Side-chain changes in a nanobody against a glutathione transferase

The surface covered by the binder was a largely helical patch on a glutathione transferase from Acrobeloides nanus, rich in aromatic and aliphatic side chains, with some lysines and arginines among them. The binder was a 126-residue nanobody. Every structure below was computed, and every effect on binding comes from calculation, with no experiment behind it.

Target sequence: MVLAGCSEEDKETCFKEKFMPAVEKTFPVLIRYLRESESGFFFKSGVSWVDFFIANKVLSLNGFHPELFEKYNELKEHCDRVHSLPQLKNYLEKREKTPF

Starting nanobody: QVQLVESGGGLVQAGDSLRLSCAASGRIDSGYAMAWFRQAPGKEREFVAAIFWSDGEIYYADSVRGRFTISKDNAKNTVNLRMNSLKSEDTAIYYCAAEQFFFFLLLLFGEGADYWGQGTQVTVSS

Backbone model:
């Protein structure tokens, strides 16, 4: 999913020249907000849809590029924390039933 | 470059429905997510709903879940937001956004963003 905007011919170039700069810009900022909340989640009030959204993207990316999370381990720790929550099941069930 | 134009805003009564549309000019491919954000006077911009172009995965803010529906029309290159059971607290300027990688994640936290429409005003009177 994260690399879905890259052509097959350009995957390595897109990863190096577009995706990795976006990671290097974005992930430190996410970690800063995660630390500042002091809740283990992105908001001081606790878990929200933002945590589910970000954890889902981190889970997918860790499947393709686990090396990223040696440097950005706090995002993997957050991901594991979110995926252990019973609220995740309720979120996924509600998403699947949303009409279009 | 992607240019986004919102339409469909207006003045309505509490309990009414509205349909917002966002027309994208330029190339939208499977790598994009499109989203609606809103900003009430004196408040920070907040996420409303998002749809991923490749697989149709959809996300809603808790405040609108069950009342708002996001959808896409690939042929028209548009994203729509059907807003039912409107409340006075839904009053805001609604912005369409498009993001290829992590763009709108930073925006959830007040960071700069590249692809925005100009916004359409929704006013819900009580």
């Amino acid at each position: 999913m994260v690399l879905a905007g890259c052509s097959e011919e350009d995957k390595e170039t897109c990863f190096k020249e577009k995706f990795m700069p976006a990671v290097e810009k974005t992930f430190p900022v996410l970690i800063r907000y995660l630390r500042e909340s002091e809740s283990g989640f992105f908001f001081k009030s606790g878990v929200s849809w933002v945590d589910f959204f970000i954890a889902n993207k981190v889970l997918s990316l860790n499947g393709f590029h686990p090396e990223l999370f040696e440097k950005y381990n706090e995002l993997k720790e957050h991901c594991d924390r979110v995926h252990s929550l019973p609220q995740l099941k309720n979120y996924l069930e509600k998403r699947e039933k949303t009409p279009f | 470059q992607v240019q986004l134009v919102e339409s469909g805003g207006g003045l309505v009564q509490a309990g009414d429905s509205l349909r917002l549309s966002c027309a994208a000019s330029g190339r939208i491919d499977s790598g994009y997510a499109m989203a609606w954000f809103r900003q009430a006077p004196g408040k920070e911009r907040e996420f409303v709903a998002a749809i991923f172009w490749s697989d149709g995965e959809i996300y809603y803010a808790d405040s609108v879940r069950g009342r708002f529906t996001i959808s896409k029309d690939n042929a028209k290159n548009t994203v729509n937001l059907r807003m039912n059971s409107l409340k006075s607290e839904d009053t805001a300027i609604y912005y369409c956004a498009a993001e290829q990688f992590f763009f709108f994640l930073l925006l959830l936290f007040g960071e700069g963003a590249d692809y925005w429409g100009q916004g359409t005003q929704v006013t819900v009177s009580s």

Residues are numbered sequentially along each chain, without an antibody numbering scheme. At the start, the binder's greasy CDR3 loop lay across a stretch of target helix from Phe19 to Tyr33 and also reached the target's Trp49 and Phe53. CDR2 met Phe53 and Lys57 of the target. Each trial changed the current lead, meaning the best design up to that point.

Trial 1. Against the starting design, the binder with Leu108 to Tyr and Phe109 to Tyr likely lost on binding. In CDR3, Leu108 had rested on the target's Trp49, and Phe109 had filled a hydrophobic pocket lined by the target's Leu30, Tyr33, Phe42, Phe43, Val50 and Ile54. The variant could not be placed reliably. Burying a hydroxyl may have been costly, but the two changes were not separated.

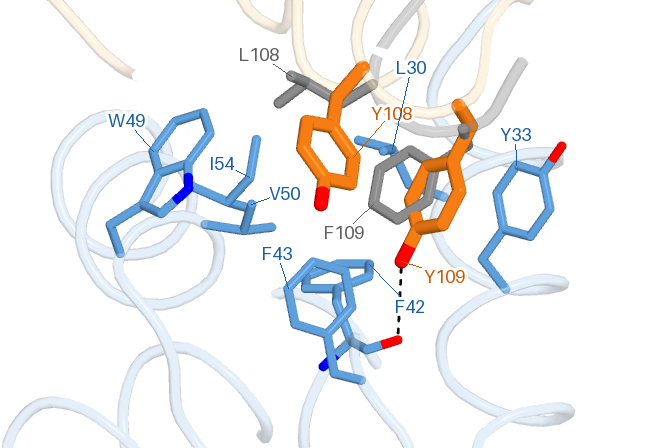
Leu108 to Tyr and Phe109 to Tyr near the target's Trp49, Leu30 and Phe42, with old side chains gray, new ones orange and target residues blue. Dashes in these pictures mark polar contacts in a single prediction; a bond that most other predictions lack is treated as absent in the text.

Trial 2. When Asp29 to Thr, Phe103 to Ile and Phe109 to Ile were modeled together, the complex was greatly stabilized. Position 29 in CDR1 gave up a marginal contact with the target's Gly5, while position 103 in CDR3 began to graze the target's Thr26. Ile109 kept the pocket's Leu30, Tyr33 and Phe42 but no longer reached Phe43, Val50 or Ile54. These contacts did not explain the gain, and no single change could be credited. All three entered the current lead.

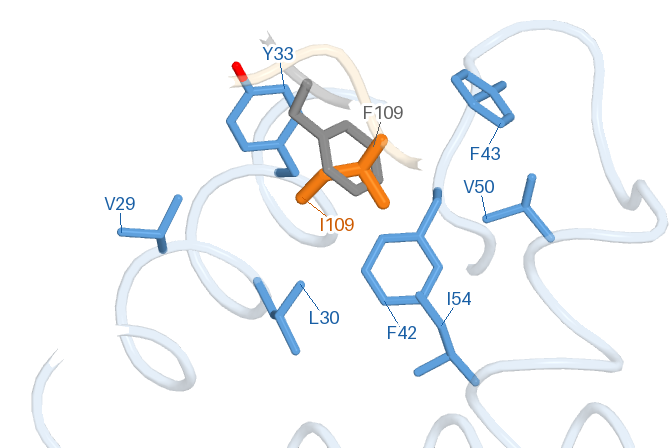
Phe109 to Ile among the target's Leu30, Tyr33, Phe42 and Phe43.

Trial 3. Predicted affinity for the variant with Tyr59 to Trp, Phe101 to Trp and Gly110 to Ala went down sharply. Tyr59 in CDR2 had leaned on the target's Phe53. In CDR3, Phe101 had met the target's Leu3, Phe53 and Lys57, and Gly110 had skimmed its Tyr33. Every change added bulk, so crowding was a possible cause, but no dependable model of the complex emerged.

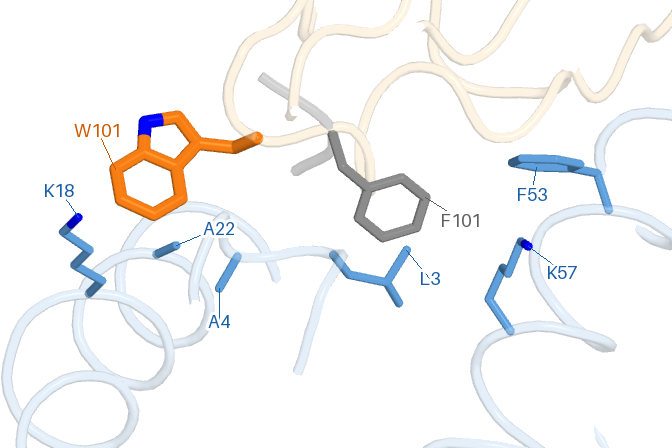
Phe101 to Trp, laid onto the earlier design's pose, near the target's Leu3, Phe53 and Lys57.

Trial 4. Leu106 to Thr in CDR3 likely made a far poorer binder than the current lead. The leucine had covered Thr26, Val29 and Leu30 on the target helix, whereas the shorter, more polar threonine held no lasting contact. The binder shifted: its Leu105 left the target's Leu30, and its Phe101 moved to the target's Lys18 and Phe19. Leu106 appeared to help hold the loop in register.

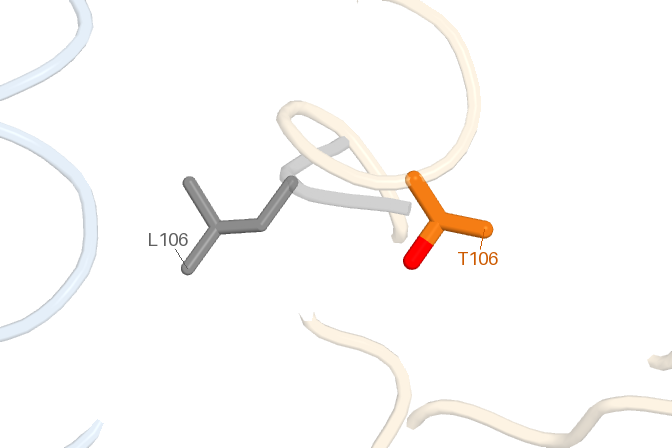
Leu106 to Thr, with the old binder laid onto the new pose and no target residue near enough to draw.

Trial 5. As a result of Ile103 to Tyr, affinity was predicted to be gained. Where isoleucine had only grazed the target's Thr26, tyrosine packed against its Ala22, Lys25 and Thr26. A ring with a polar tip plausibly suited this partly polar stretch of helix. The binder's Asp62 also gained a salt bridge to the target's Lys94, and its Phe102 reached the target's Leu61. Tyr103 joined the current lead.

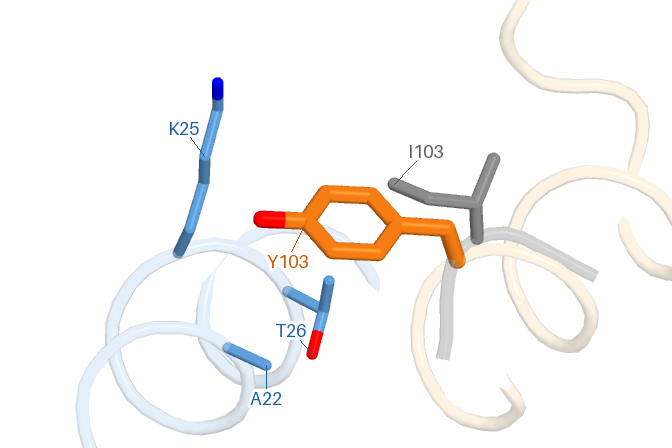
Ile103 to Tyr beside the target's Ala22, Lys25 and Thr26.

Trial 6. After Gln100 to Val and Ile109 to Trp, both in CDR3, computed binding was much worse than that of the current lead. Gln100 had made no stable contact, while Ile109 had sat against the target's Leu30, Tyr33 and Phe42. The variant had no trustworthy bound position. Tryptophan may have been too large for the pocket, although an effect of valine on the loop could not be excluded.

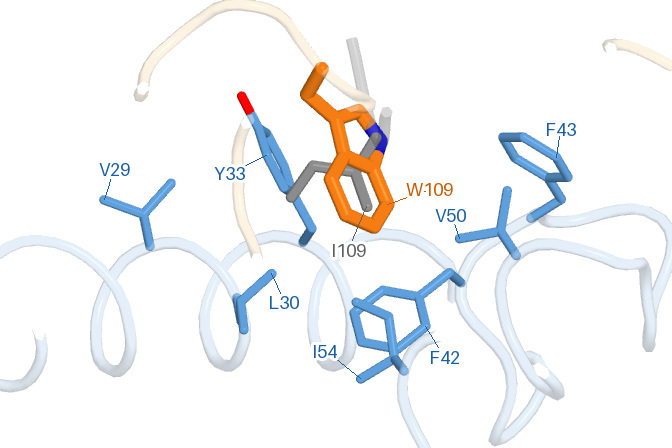
Ile109 to Trp among the target's Leu30, Tyr33, Phe42 and Ile54.

Trial 7. Against the current lead, the CDR3 combination of Tyr103 to His, Leu108 to Phe and Glu111 to Thr likely lost heavily on binding. Tyr103 had lain along the target helix, and Leu108 against the target's Trp49 and Phe53. Glu111 had formed a salt bridge with the target's Arg32 and a hydrogen bond with its Tyr33. Threonine could not supply that charge, but with no reliable complex to inspect, the cause remained open.

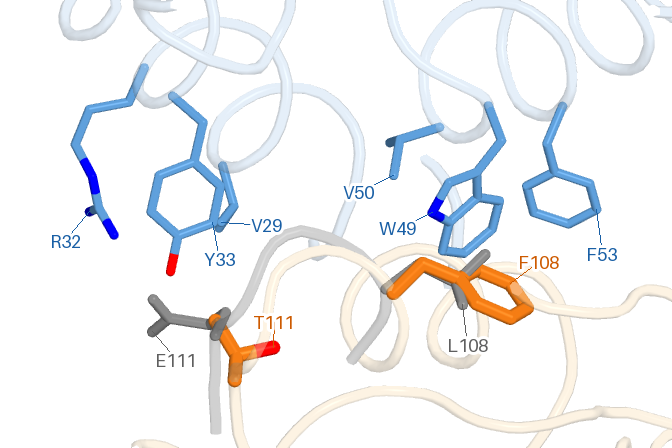
Leu108 to Phe and Glu111 to Thr near the target's Trp49, Phe53, Arg32 and Tyr33.

Trial 8. When Tyr103 to His and Ile109 to Phe were modeled, the complex was strongly destabilized. His103 only brushed the target's Lys25 and Thr26, and the binder's Asp62 lost its salt bridge. Phe109 reached deeper than isoleucine, regaining the target's Phe43, Val50 and Ile54. Filling the pocket more fully was therefore no guarantee of a better design, though either change could have caused the loss.

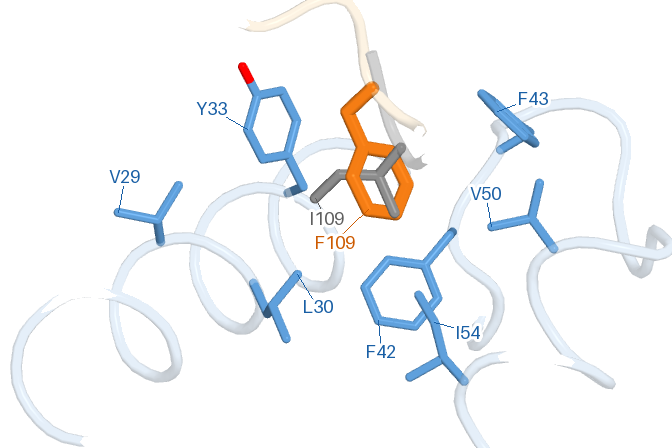
Ile109 to Phe among the target's Leu30, Phe43, Val50 and Ile54.

Trial 9. Predicted affinity for the Glu57 to Val variant stayed about the same. This CDR2 change removed a salt bridge to the target's Lys57, and valine found no lasting partner. Elsewhere, the binder's Phe101 gained the target's Phe53 while its Tyr103 lost the target's Ala22. The ion pair may have been worth little, as is common where water competes for the charges. The current lead kept Glu57.

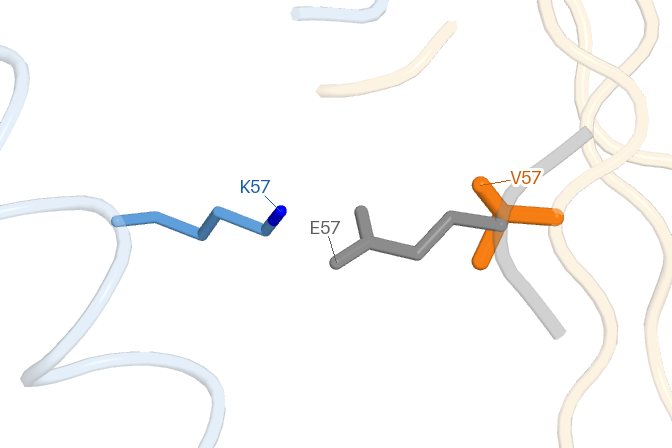
The binder's Glu57 to Val beside the target's Lys57.

Trial 10. Gly110 to Pro likely gave a much weaker binder than the current lead. The glycine had only skimmed the target's Tyr33, yet the variant could not be positioned with confidence. Proline restricts the backbone and removes its amide hydrogen, so it may have distorted CDR3 between Ile109 and Glu111, both of which engaged the target.

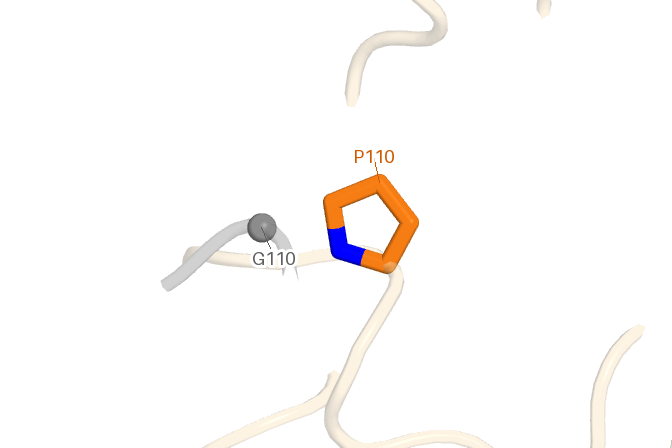
Gly110 to Pro, laid onto the earlier design's pose, with no target residue near enough to draw.

Trial 11. As a result of Leu106 to Asn, much affinity was predicted to be lost. Leucine's packing on the target's Thr26, Val29 and Leu30 gave way to a model with no settled binding position. Asparagine is close to leucine in size but polar, so this result, together with the threonine trial, suggested a need for a hydrophobic side chain.

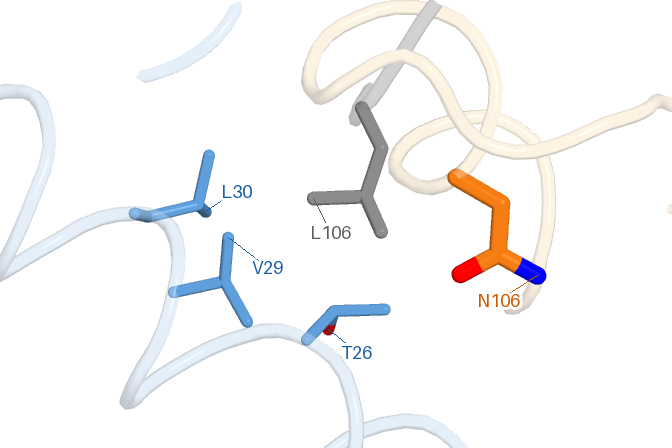
Leu106 to Asn near the target's Thr26, Val29 and Leu30.

Trial 12. With Gly31 to Tyr in CDR1, and Phe52 to Tyr and Tyr59 to Phe in CDR2, modeled binding was far worse than that of the current lead. Tyr31 packed on the target's Gly5 and Lys18, and Tyr52 added the target's Lys57 to its contact with Phe53. Phe59 touched both of those residues but lacked tyrosine's hydrogen bond to Lys57. Further contacts appeared, including a salt bridge from the binder's Glu57 to the target's Arg95, so the contacts did not readily account for so large a loss.

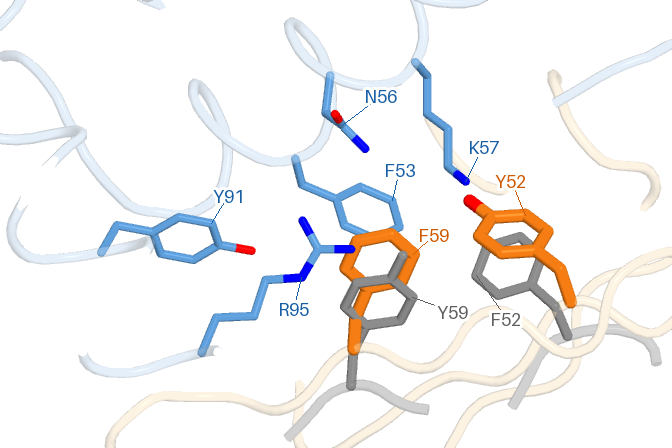
Phe52 to Tyr and Tyr59 to Phe near the target's Phe53, Lys57 and Arg95.

Trial 13. Against the current lead, Phe102 to Tyr in CDR3 likely lost by a wide margin. Phenylalanine had nestled among the target's Phe19, Ala22, Val23, Thr26, Phe27 and Leu61, and tyrosine retained only Phe19. The binder's Asp62 salt bridge also disappeared. The site probably offered neither room nor a partner for the added hydroxyl.

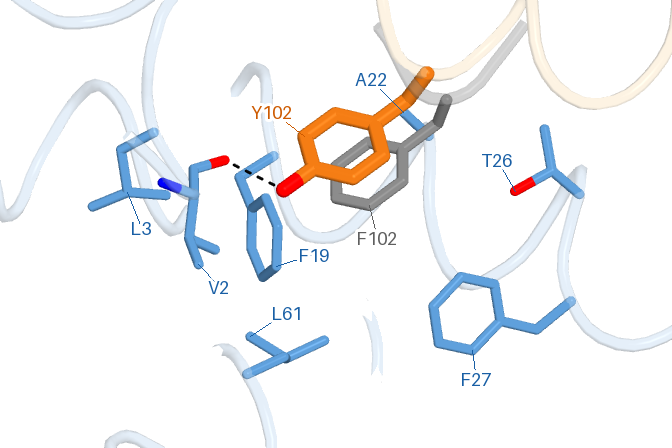
Phe102 to Tyr near the target's Phe19, Ala22, Phe27 and Leu61.

Trial 14. When Ser30 to Asp and Leu106 to Ala were modeled, the complex was severely destabilized. Ser30 in CDR1 had only lightly touched the target's Val2, Gly5 and Cys6, whereas Leu106 had packed on its helix. No credible bound arrangement remained. Alanine was probably too short, in keeping with the earlier losses at 106, but the new charge may also have contributed.

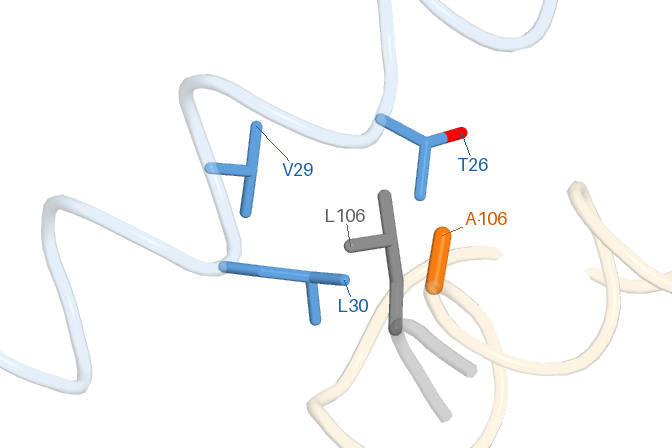
Leu106 to Ala near the target's Thr26, Val29 and Leu30.

Trial 15. Predicted affinity for the Tyr59 to Leu variant went up. Leucine kept the packing on the target's Phe53 and gave up the hydrogen bond to its Lys57, while the binder's Glu111 gained a backbone hydrogen bond with the target's Tyr33. A compact aliphatic group may have fitted against Phe53 more comfortably than a ring. Leu59 was carried into the current lead.

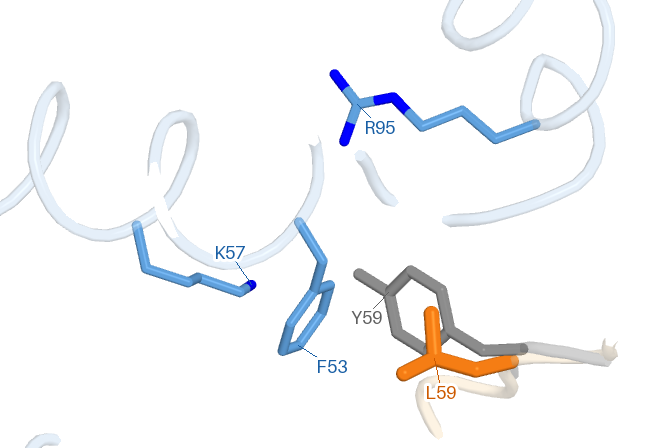
Tyr59 to Leu near the target's Phe53, Lys57 and Arg95.

Trial 16. Glu57 to Val, now alongside Leu59, likely left the binder on par with the current lead. Glutamate had paired with the target's Lys57 and packed on its Pro99, and valine held neither contact. The salt bridge again seemed dispensable, and the current lead was unchanged.

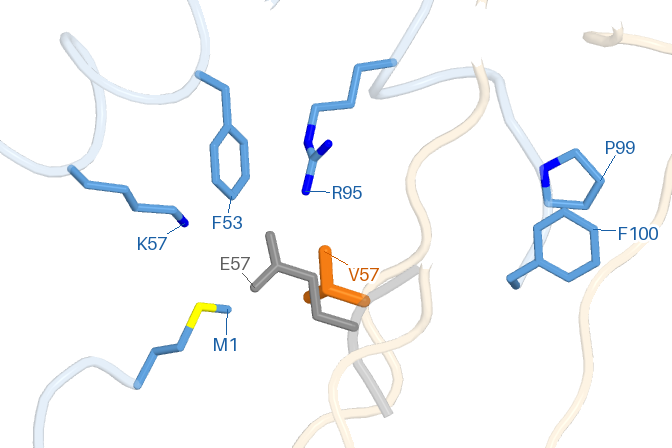
The binder's Glu57 to Val near the target's Lys57, Pro99 and Phe100.

Trial 17. As a result of Ile109 to Tyr, a great deal of affinity was predicted to be lost. Isoleucine had fitted against the target's Leu30, Tyr33 and Phe42, but the tyrosine variant found no dependable placement. Since phenylalanine could occupy this pocket, the likely difficulty was the hydroxyl's extra length or polarity. This change alone might also have sufficed for the loss in trial 1.

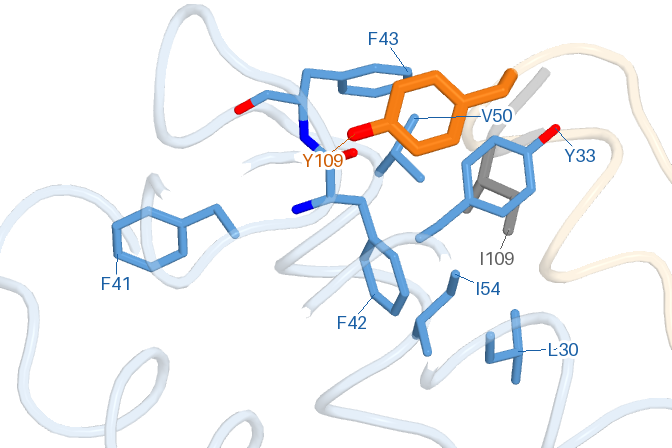
Ile109 to Tyr, laid onto the earlier design's pose, among the target's Leu30, Tyr33, Phe42 and Phe43.

Trial 18. After Ala33 to Val in CDR1 and Glu57 to Val, computed binding was better than that of the current lead. Position 33 had no stable target contact before or after, and Val57 just grazed the target's Phe100. The binder's Phe104 gained the target's Phe53, while its Tyr103 lost the target's Ala22. Because Val57 alone had tied on this same lead, the gain pointed to Val33 or to the pairing, perhaps through altered support of the loops. Both changes were kept.

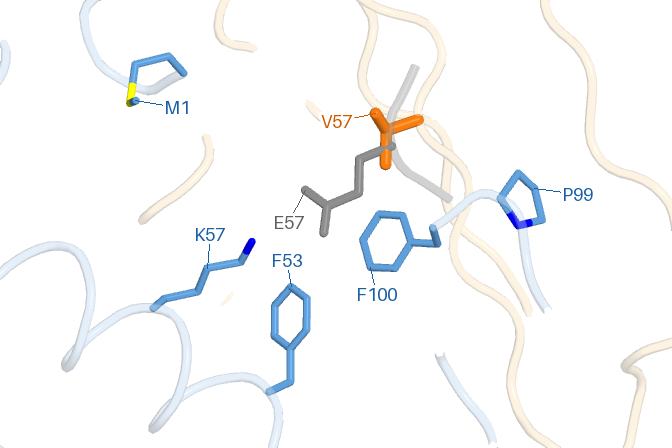
The binder's Glu57 to Val near the target's Lys57, Pro99 and Phe100.

The design from trial 18 was the best overall, with a confidently modeled interface and far better predicted binding than the start. It carried Asp29 to Thr, Ala33 to Val, Glu57 to Val, Tyr59 to Leu, Phe103 to Tyr and Phe109 to Ile.

Final nanobody: QVQLVESGGGLVQAGDSLRLSCAASGRITSGYVMAWFRQAPGKEREFVAAIFWSDGVILYADSVRGRFTISKDNAKNTVNLRMNSLKSEDTAIYYCAAEQFFYFLLLLIGEGADYWGQGTQVTVSS

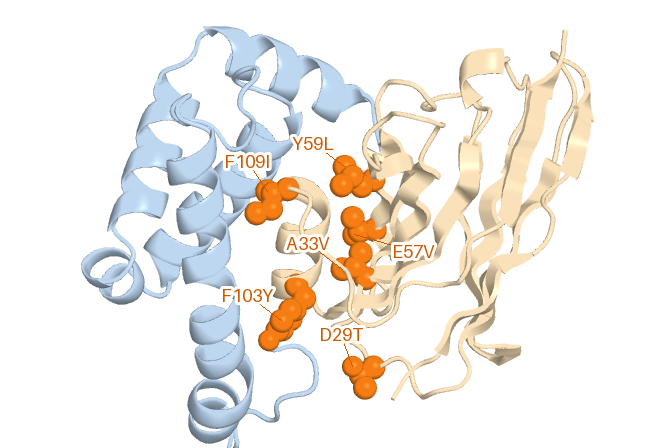
The whole final complex, with the target pale blue, the binder pale orange and side chains that differ from the start as orange spheres.

The predictions favored a binder that presented a closely fitted hydrophobic CDR3 to this target. They favored phenylalanine at 102, in the site around the target's Phe19 and Phe27, and leucine at 106, over its Thr26, Val29 and Leu30. Isoleucine at 109 occupied the pocket by the target's Tyr33 and Phe42 in every improved design. Around the target's Trp49 and Phe53, leucine was preferred to tyrosine at binder position 59, and the binder's Phe47, Phe101, Phe104, Leu105 and Leu108 completed the cover, though these were never tested singly.

Polar groups suited particular places: the binder's Tyr103 along the target's Lys25 and Thr26, and its Glu111 at the target's Arg32 and Tyr33, although Glu111 was never changed alone. The salt bridge to the target's Lys57 was optional. The predictions argued against tyrosine at 102 or 109, polar or short side chains at 106, proline at 110 and, less certainly, tryptophan at 109.